A nanobody against a DjlA N-terminal domain protein

The target is a gammaproteobacterial protein containing a co-chaperone DjlA N-terminal domain, and the sequence used may be only one domain of it. Its site is mostly helical, with hydrophobic side chains set among largely acidic neighbours.

Target sequence: MWLTSLSPPQRRTLLGLAHNIVVSDGLLDPNEEAMLLSFKREMGLEPDTETDYVELDGVEHVFDTPRSRRVVLVNLIRLSYADGALEIEEECLLRELADVFEVPNAEFALLDNWVKRLLALEREAEAFL

Starting nanobody: EVQLVESGGGLVQPGGSLTLSCAASGFPVSKENLAWYRQAPGKKRELVAGIFRGGSTAYMDSVKGRFTISRDNAKNSVYLQMNSLRAEDTAVYYCATGGPWSPQGDHVWGQGTLVTVSS

Folding the sequences together gives this model.
């Protein structure tokens, strides 16, 4: 969502952060794979675009605006819920990223709750499509 | 030089409380990510709670609302307050540096402290 607002370097870095989240347990879930493909599509990247591991040190200089940091967090939270539950390993990754972005715990909770509500509405809509 | 020493484990009844301590030496706890892990007999070690340099915390679902991780920079220590203990919380608890972002070979581990939850 809103990934077209990111610059080309920001798009590649987001893909790297997303990759780190989905490989944290060594297995790629089909729902996570589908969401990664949707991120690539929105960002104008090829489906087979390669990515490298991305370290957190310095990502605040890539995402140098409050808006870009929140766009990243919202989409990575969405990705973490792709298999239905936020596991502690994914939460640790997201919380540490939020700290690097200087996003307070209260604001992280607002973003997390917003994503949960969005996903609930999407599931409700699928019941009548 | 970097060392972590856990303490505070013991035998406790279901519904009881226990506080685990992790004393760090060789580095300031304020500048590192620290976490509690646990390993029950015959099971893989699992991440229980983490505390990060910026003050954020994270918990596994089964302990949310019951366990609290905290840091005391003056004592260079990290704590795990465990309330409403259950039999399934029985495990050896380990304090470790790093978190899921850190390469697996870079974690420093303590020797562990045993928590037994039993009638």
């Amino acid at each position: 969502m809103w990934l077209t607002s990111l610059s080309p370097p920001q798009r590649r870095t987001l893909l790297g952060l997303a990759h780190n989240i989905v490989v944290s347990d060594g297995l790629l879930d089909p729902n996570e794979e589908a969401m990664l493909l949707s991120f690539k599509r929105e960002m104008g990247l090829e489906p087979d675009t390669e990515t490298d591991y991305v370290e957190l040190d310095g990502v605040e200089h890539v995402f140098d605006t409050p808006r870009s940091r929140r766009v990243v967090l919202v989409n990575l939270i969405r990705l973490s819920y792709a298999d239905g539950a936020l596991e502690i390993e994914e939460e640790c990754l997201l919380r540490e990223l939020a700290d690097v972005f200087e996003v307070p715990n209260a604001e992280f909770a607002l973003l997390d709750n917003w994503v949960k509500r969005l996903l609930a509405l999407e599931r409700e809509a699928e019941a009548f499509l | 030089e970097v060392q972590l020493v856990e303490s505070g484990g013991g035998l406790v009844q279901p519904g009881g409380s226990l506080t685990l301590s992790c004393a760090a030496s060789g580095f300031p706890v304020s500048k590192e990510n620290l976490a509690w892990y646990r390993q029950a007999p015959g099971k893989k070690r699992e991440l229980v709670a983490g505390i990060f340099r910026g003050g954020s915390t994270a918990y596994m679902d089964s302990v949310k609302g019951r366990f609290t991780i905290s840091r005391d920079n003056a004592k260079n220590s990290v704590y795990l307050q465990m309330n409403s203990l259950r039999a399934e919380d029985t495990a050896v608890y380990y304090c470790a540096t790093g978190g899921p972002w850190s390469p697996q070979g870079d974690h420093v581990w303590g020797q562990g402290t045993l928590v037994t939850v039993s009638s």

All structures here are computed, and each effect on binding is a judgement of a modelled interface, not a measurement.

At the outset, the binder's CDR2 loop lies against the target helix running from Ile88 to Asp99, while CDR3 reaches across it toward target Leu17 and Tyr53. Each candidate makes one or more swaps in the parent sequence, the best binder so far.

The first candidate, P28T+G98L, changes a CDR1 proline and a CDR3 glycine, neither in steady contact with the target. Relative to the parent sequence, predicted affinity is lowered. No reliable bound arrangement emerges, so contacts offer no explanation, though proline and glycine often help shape loops.

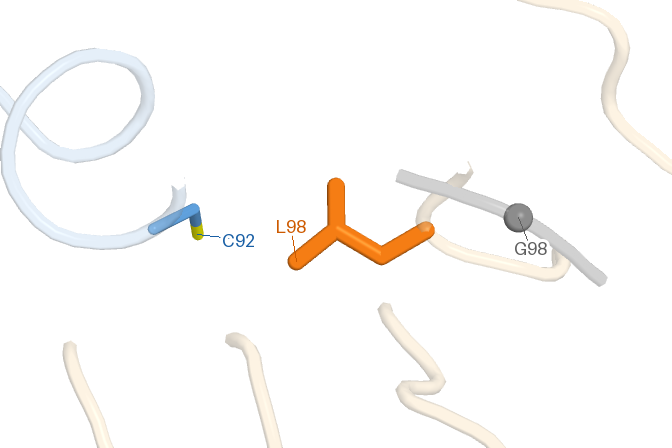
G98L near target Cys92, with the old side chain gray, the new one orange and target residues blue. In every panel, a dashed line is a polar contact in that particular model; some don't hold up in repeat predictions, and the text doesn't count them.

F52Y+P100K alters binder Phe52, which rests on target Cys92, Arg95 and Glu96, and binder Pro100, which meets target Glu89, Cys92 and Leu93. Given these swaps, the binder is predicted to bind worse. Its placement becomes uncertain. Both swaps bring polar groups toward a partly nonpolar surface, and either could be responsible.

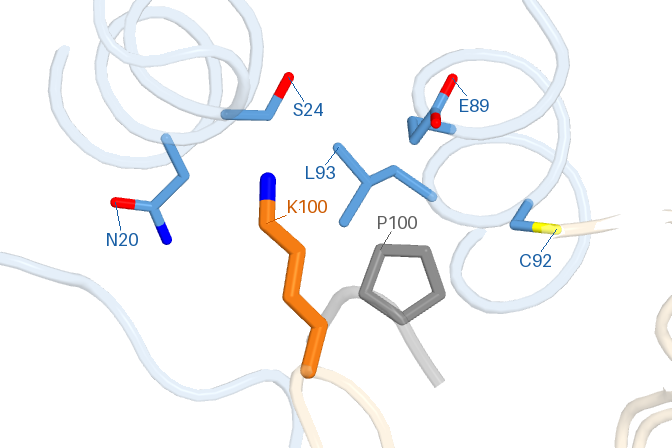
P100K laid onto the parent's pose, with target Glu89, Cys92 and Leu93.

N33Q+F52Y+A58G combines the same tyrosine with swaps at binder Asn33, which hydrogen-bonds to target Glu96, and binder Ala58, which lies against target Glu91 and Cys92. This mutant is expected to bind less avidly than the parent sequence. The model cannot place it confidently. A longer amide, an added hydroxyl or a missing methyl might each disturb the fit.

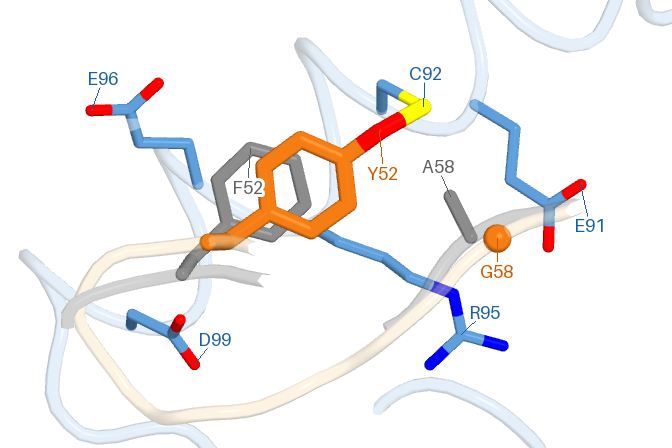
F52Y and A58G with target Glu91, Cys92, Arg95 and Glu96.

Y59V+P100R replaces binder Tyr59, which only grazes target Ile88 and Glu91, along with the proline over target Cys92 and Leu93. Computed affinity turns out lower, with no dependable pose. Arginine might seem suited to nearby target Glu89, but any attraction is apparently too little to carry this pair of swaps.

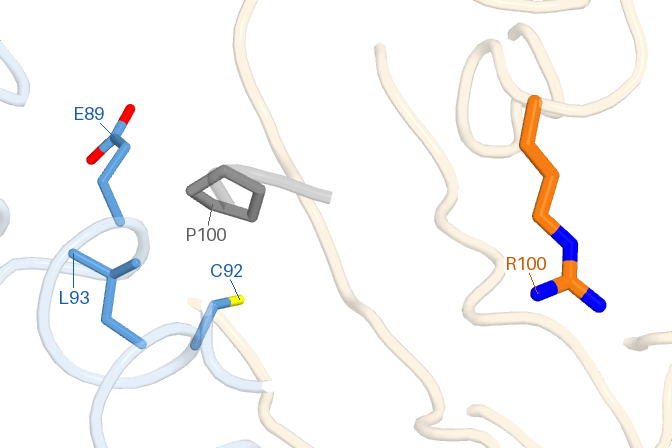
P100R laid onto the parent's pose, with target Glu89, Cys92 and Leu93.

F52K+P100W+W101F changes both of the binder's helix-facing rings at 52 and 100, together with Trp101. That tryptophan touches target Leu17, Asn20, Tyr53, Leu56, Leu93 and Glu96, and hydrogen-bonds to the Leu93 backbone. The modelled interface is plausibly less stable, and its geometry is unresolved. Phenylalanine lacks the ring NH needed for that bond, although the other swaps could matter as much.

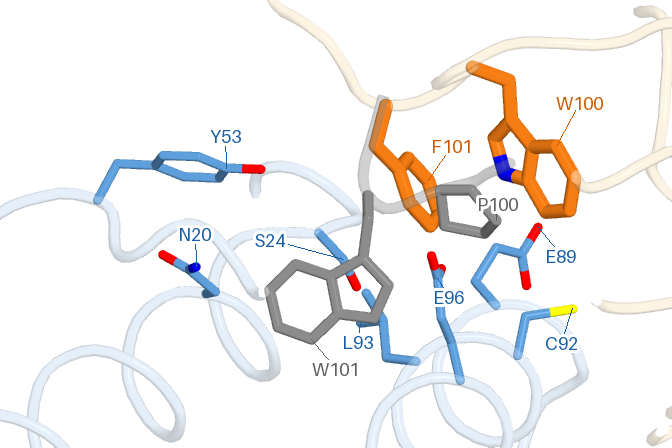
W101F and P100W laid onto the parent's pose, with target Asn20, Tyr53, Cys92 and Leu93.

A58V+Y59N enlarges the alanine beside target Glu91 and Cys92 and gives its lightly touching neighbour an amide. After these swaps, the binder is predicted to bind more loosely. No convincing complex forms in the model, perhaps because valine crowds the helix or asparagine unsettles CDR2.

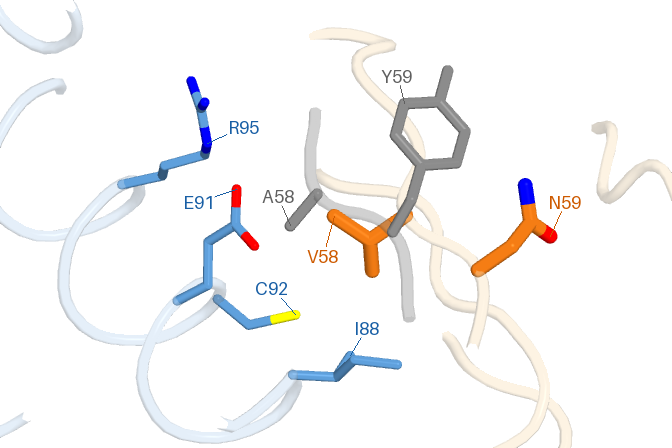
A58V and Y59N with target Ile88, Glu91, Cys92 and Arg95.

Consider A58V alone, at the same contact with target Glu91 and Cys92. Predicted affinity is lowered relative to the parent sequence, and the pose is again uncertain. Valine is thus enough to do harm, which suggests little room for a branched side chain here.

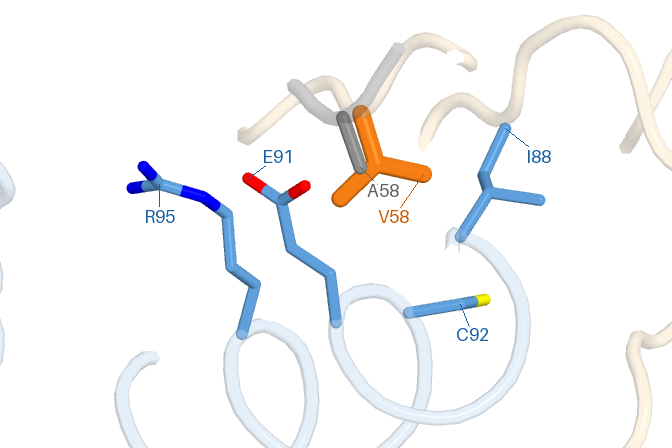
A58V with target Ile88, Glu91, Cys92 and Arg95.

E32Y+H107S changes a CDR1 and a CDR3 residue, neither with a lasting target contact. With this pair, the binder is expected to bind worse. It has no trustworthy placement, and the known contacts do not explain why.

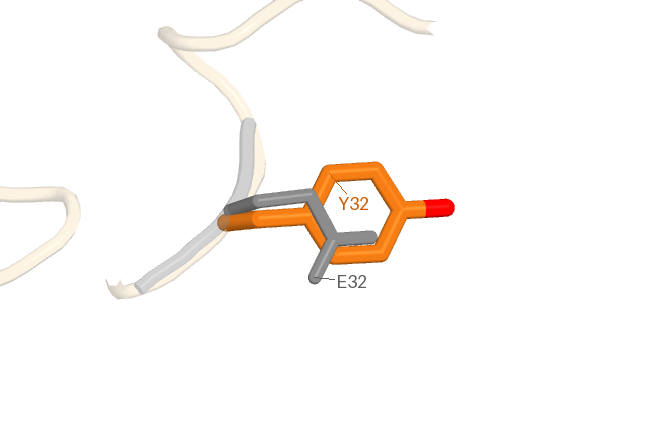
E32Y laid onto the parent's pose, with no target residue close enough to draw.

F52D puts a carboxylate in place of the ring lying on target Cys92, Arg95 and Glu96. The mutant is predicted to bind less avidly than the parent sequence. No clear binding mode is found. Aspartate probably gives up broad packing while bringing negative charge near target Glu96 and Asp99.

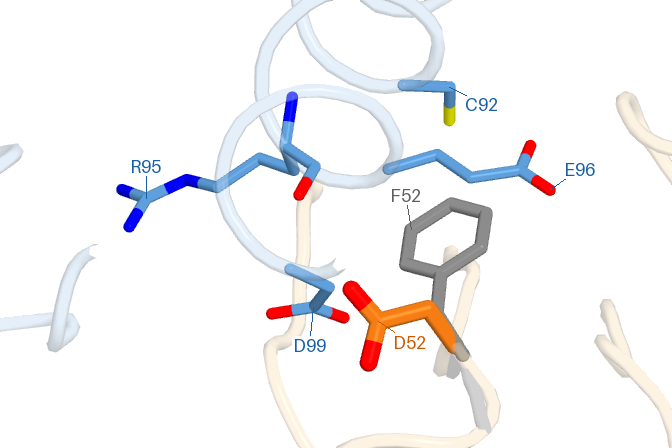
F52D laid onto the parent's pose, with target Cys92, Arg95, Glu96 and Asp99.

Y59I makes an aliphatic residue of the tyrosine that brushes target Ile88 and Glu91. Computed affinity turns out higher, and this candidate becomes the parent sequence. Ile59 touches the same pair just as lightly. Elsewhere, binder Trp101 gains hydrogen bonds to the target's Val54 backbone and Glu96. Binder Ser56 loses its hydrogen bond to target Asp99, binder Ala58 its contact with target Cys92, and binder Lys64 its salt bridge to target Glu91. The benefit may therefore be indirect, through a shift in how the binder sits.

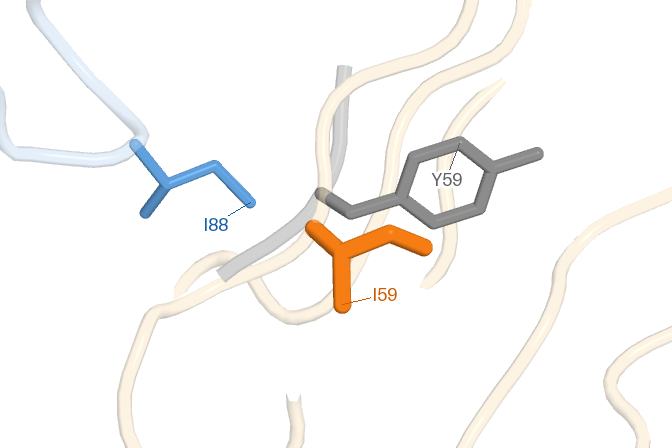
Y59I beside target Ile88.

S56N+I59L+S102K changes binder Ser56, which now leans on and hydrogen-bonds to target Arg95, the peripheral Ile59, and Ser102, which has no steady partner. After these swaps, the binder is predicted to bind tighter, and all three are carried forward. Asn56 lies against target Arg95, Asp99 and Asn105, hydrogen-bonding to the last two. Leu59 remains marginal and Lys102 unengaged, while binder Trp101 trades its new hydrogen bonds for one to the target's Leu93 backbone and packing against Glu96. The amide's reach may help, but its share is not isolated.

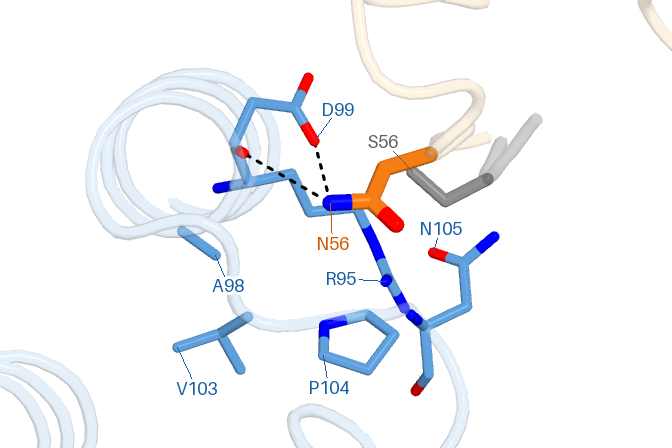
S56N with target Arg95, Asp99 and Asn105.

Consider F52Y by itself, adding a hydroxyl to the ring over target Cys92, Arg95 and Glu96. Predicted affinity is sharply lowered, and the model finds no secure pose. The ring seems to occupy a snug position that cannot accommodate the extra polar group.

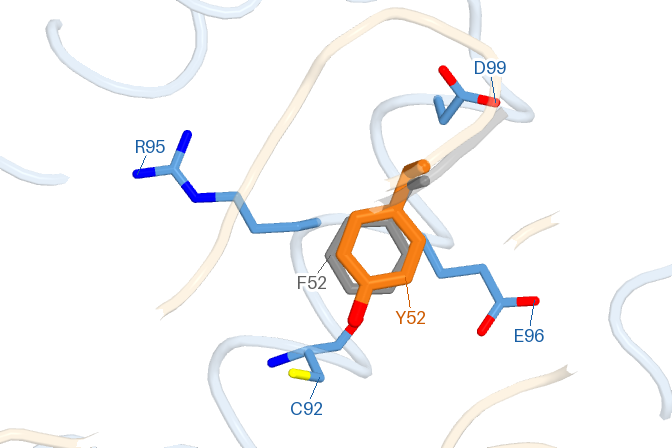
F52Y with target Cys92, Arg95, Glu96 and Asp99.

F52H+W101I+K102R replaces that same ring, the tryptophan spanning target Leu17, Leu56 and Leu93, and the unengaged lysine. Given these swaps, the binder is expected to bind far worse. Its position is unresolved. Losing two large hydrophobic rings is a plausible cause, though the effects cannot be separated.

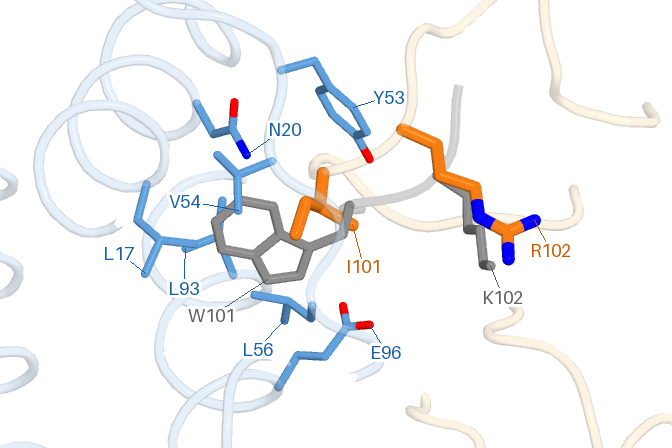
W101I and K102R with target Leu17, Asn20, Tyr53, Leu56 and Leu93.

N56S+P100L restores serine where asparagine bonds to target Asp99 and Asn105, and replaces the proline on target Cys92 and Leu93. This mutant is predicted to bind far more avidly, and it becomes the parent sequence. Leu100 covers target Glu89, Cys92 and Leu93, and its backbone hydrogen-bonds to target Glu96, while binder Asn33 loses its own bond to that glutamate. Ser56 retains only packing against target Arg95. Leucine seems the likelier contributor, offering a larger nonpolar surface and the backbone NH that proline lacks, but neither swap is tested alone.

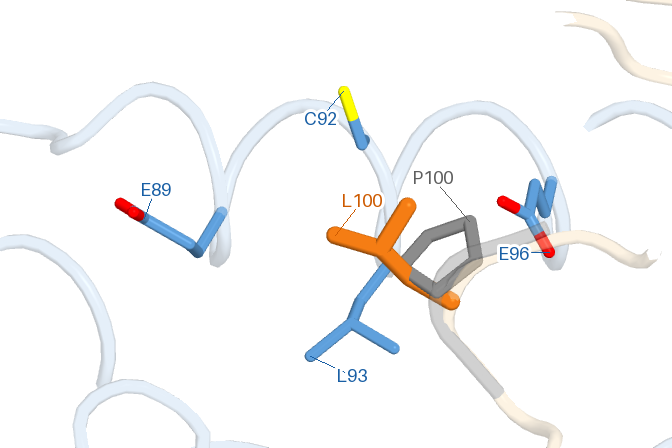
P100L with target Glu89, Cys92, Leu93 and Glu96.

A58H+L100Y+W101M enlarges the alanine against target Glu91 and the leucine over target Cys92, and replaces the tryptophan, whose contacts now include target Ile21. The modelled interface is plausibly much less stable, with no well-defined pose. Crowding at binder positions 58 and 100, or loss of the indole's packing and hydrogen bond, could account for it.

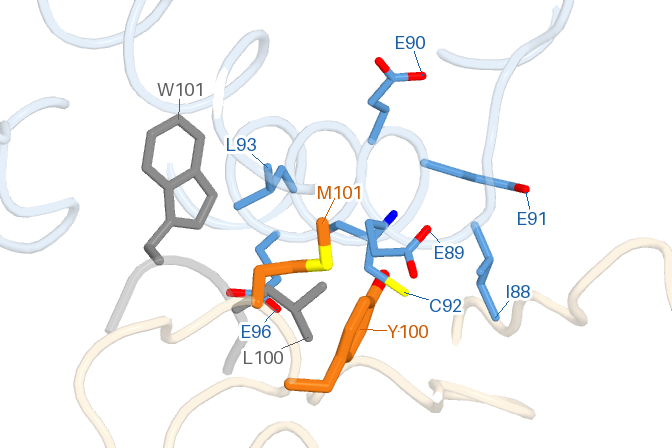
W101M and L100Y laid onto the parent's pose, with target Glu89, Cys92, Leu93 and Glu96.

L59Y+G99N+H107D alters a leucine that skims target Ile88, a glycine that skims target Glu96, and a histidine with no steady contact. After these swaps, the binder is expected to bind much more loosely. Tyr59 lightly touches target Ile88 and Glu91, Asn99 lightly touches target Tyr53 and Glu96, and Asp107 finds no partner. Binder Arg53 gains a salt bridge to target Asp99, but target Glu96 loses its bond to the binder's Leu100 backbone and its packing with binder Asn33, and binder Leu47 leaves target Glu89. Replacing the glycine may distort CDR3, although either other swap could contribute.

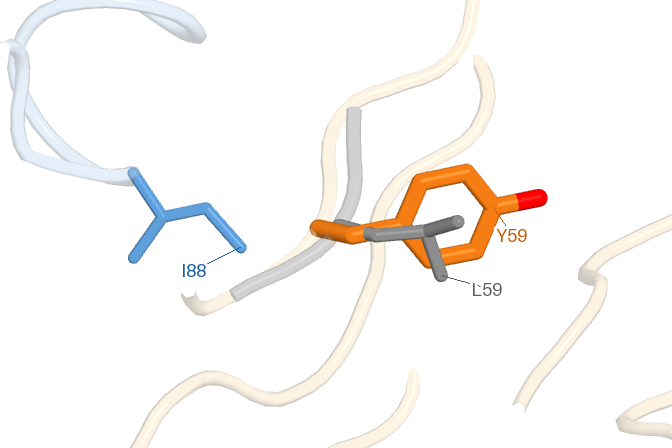
L59Y beside target Ile88.

The best design overall is the N56S+P100L candidate, which differs from the start by Y59L+P100L+S102K. It is predicted to bind far better than the starting nanobody, with moderate confidence in the modelled interface.

Final nanobody: EVQLVESGGGLVQPGGSLTLSCAASGFPVSKENLAWYRQAPGKKRELVAGIFRGGSTALMDSVKGRFTISRDNAKNSVYLQMNSLRAEDTAVYYCATGGLWKPQGDHVWGQGTLVTVSS

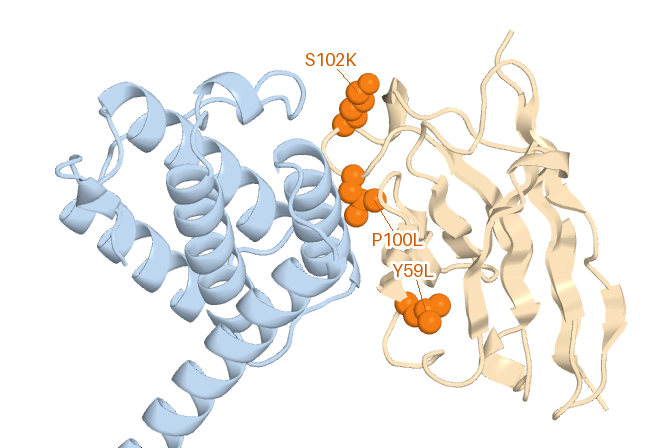
The whole final complex, with the target pale blue, the binder pale orange and side chains that differ from the start as orange spheres.

For this target, the predictions favor an interface carried by three hydrophobic binder residues. Phe52 lies over target Cys92, Arg95 and Glu96. Leu100 covers target Glu89, Cys92 and Leu93 while offering its backbone to Glu96. Trp101 spans target Leu17, Ile21, Leu56 and Leu93 and bonds to the Leu93 backbone, although its replacements are tested only alongside other swaps. Around these, the favored binder keeps a small alanine at 58, an aliphatic residue at 59, and framework Leu47 and Met60 against target Ile88. Both serine and asparagine appear at binder position 56 in improved candidates.

The predictions most clearly disfavor tyrosine or aspartate at binder position 52 and valine at 58. On the weaker evidence of combined swaps, they also discourage positively charged or aromatic side chains at 100, smaller substitutes for Trp101, and replacement of the CDR3 glycines at 98 and 99.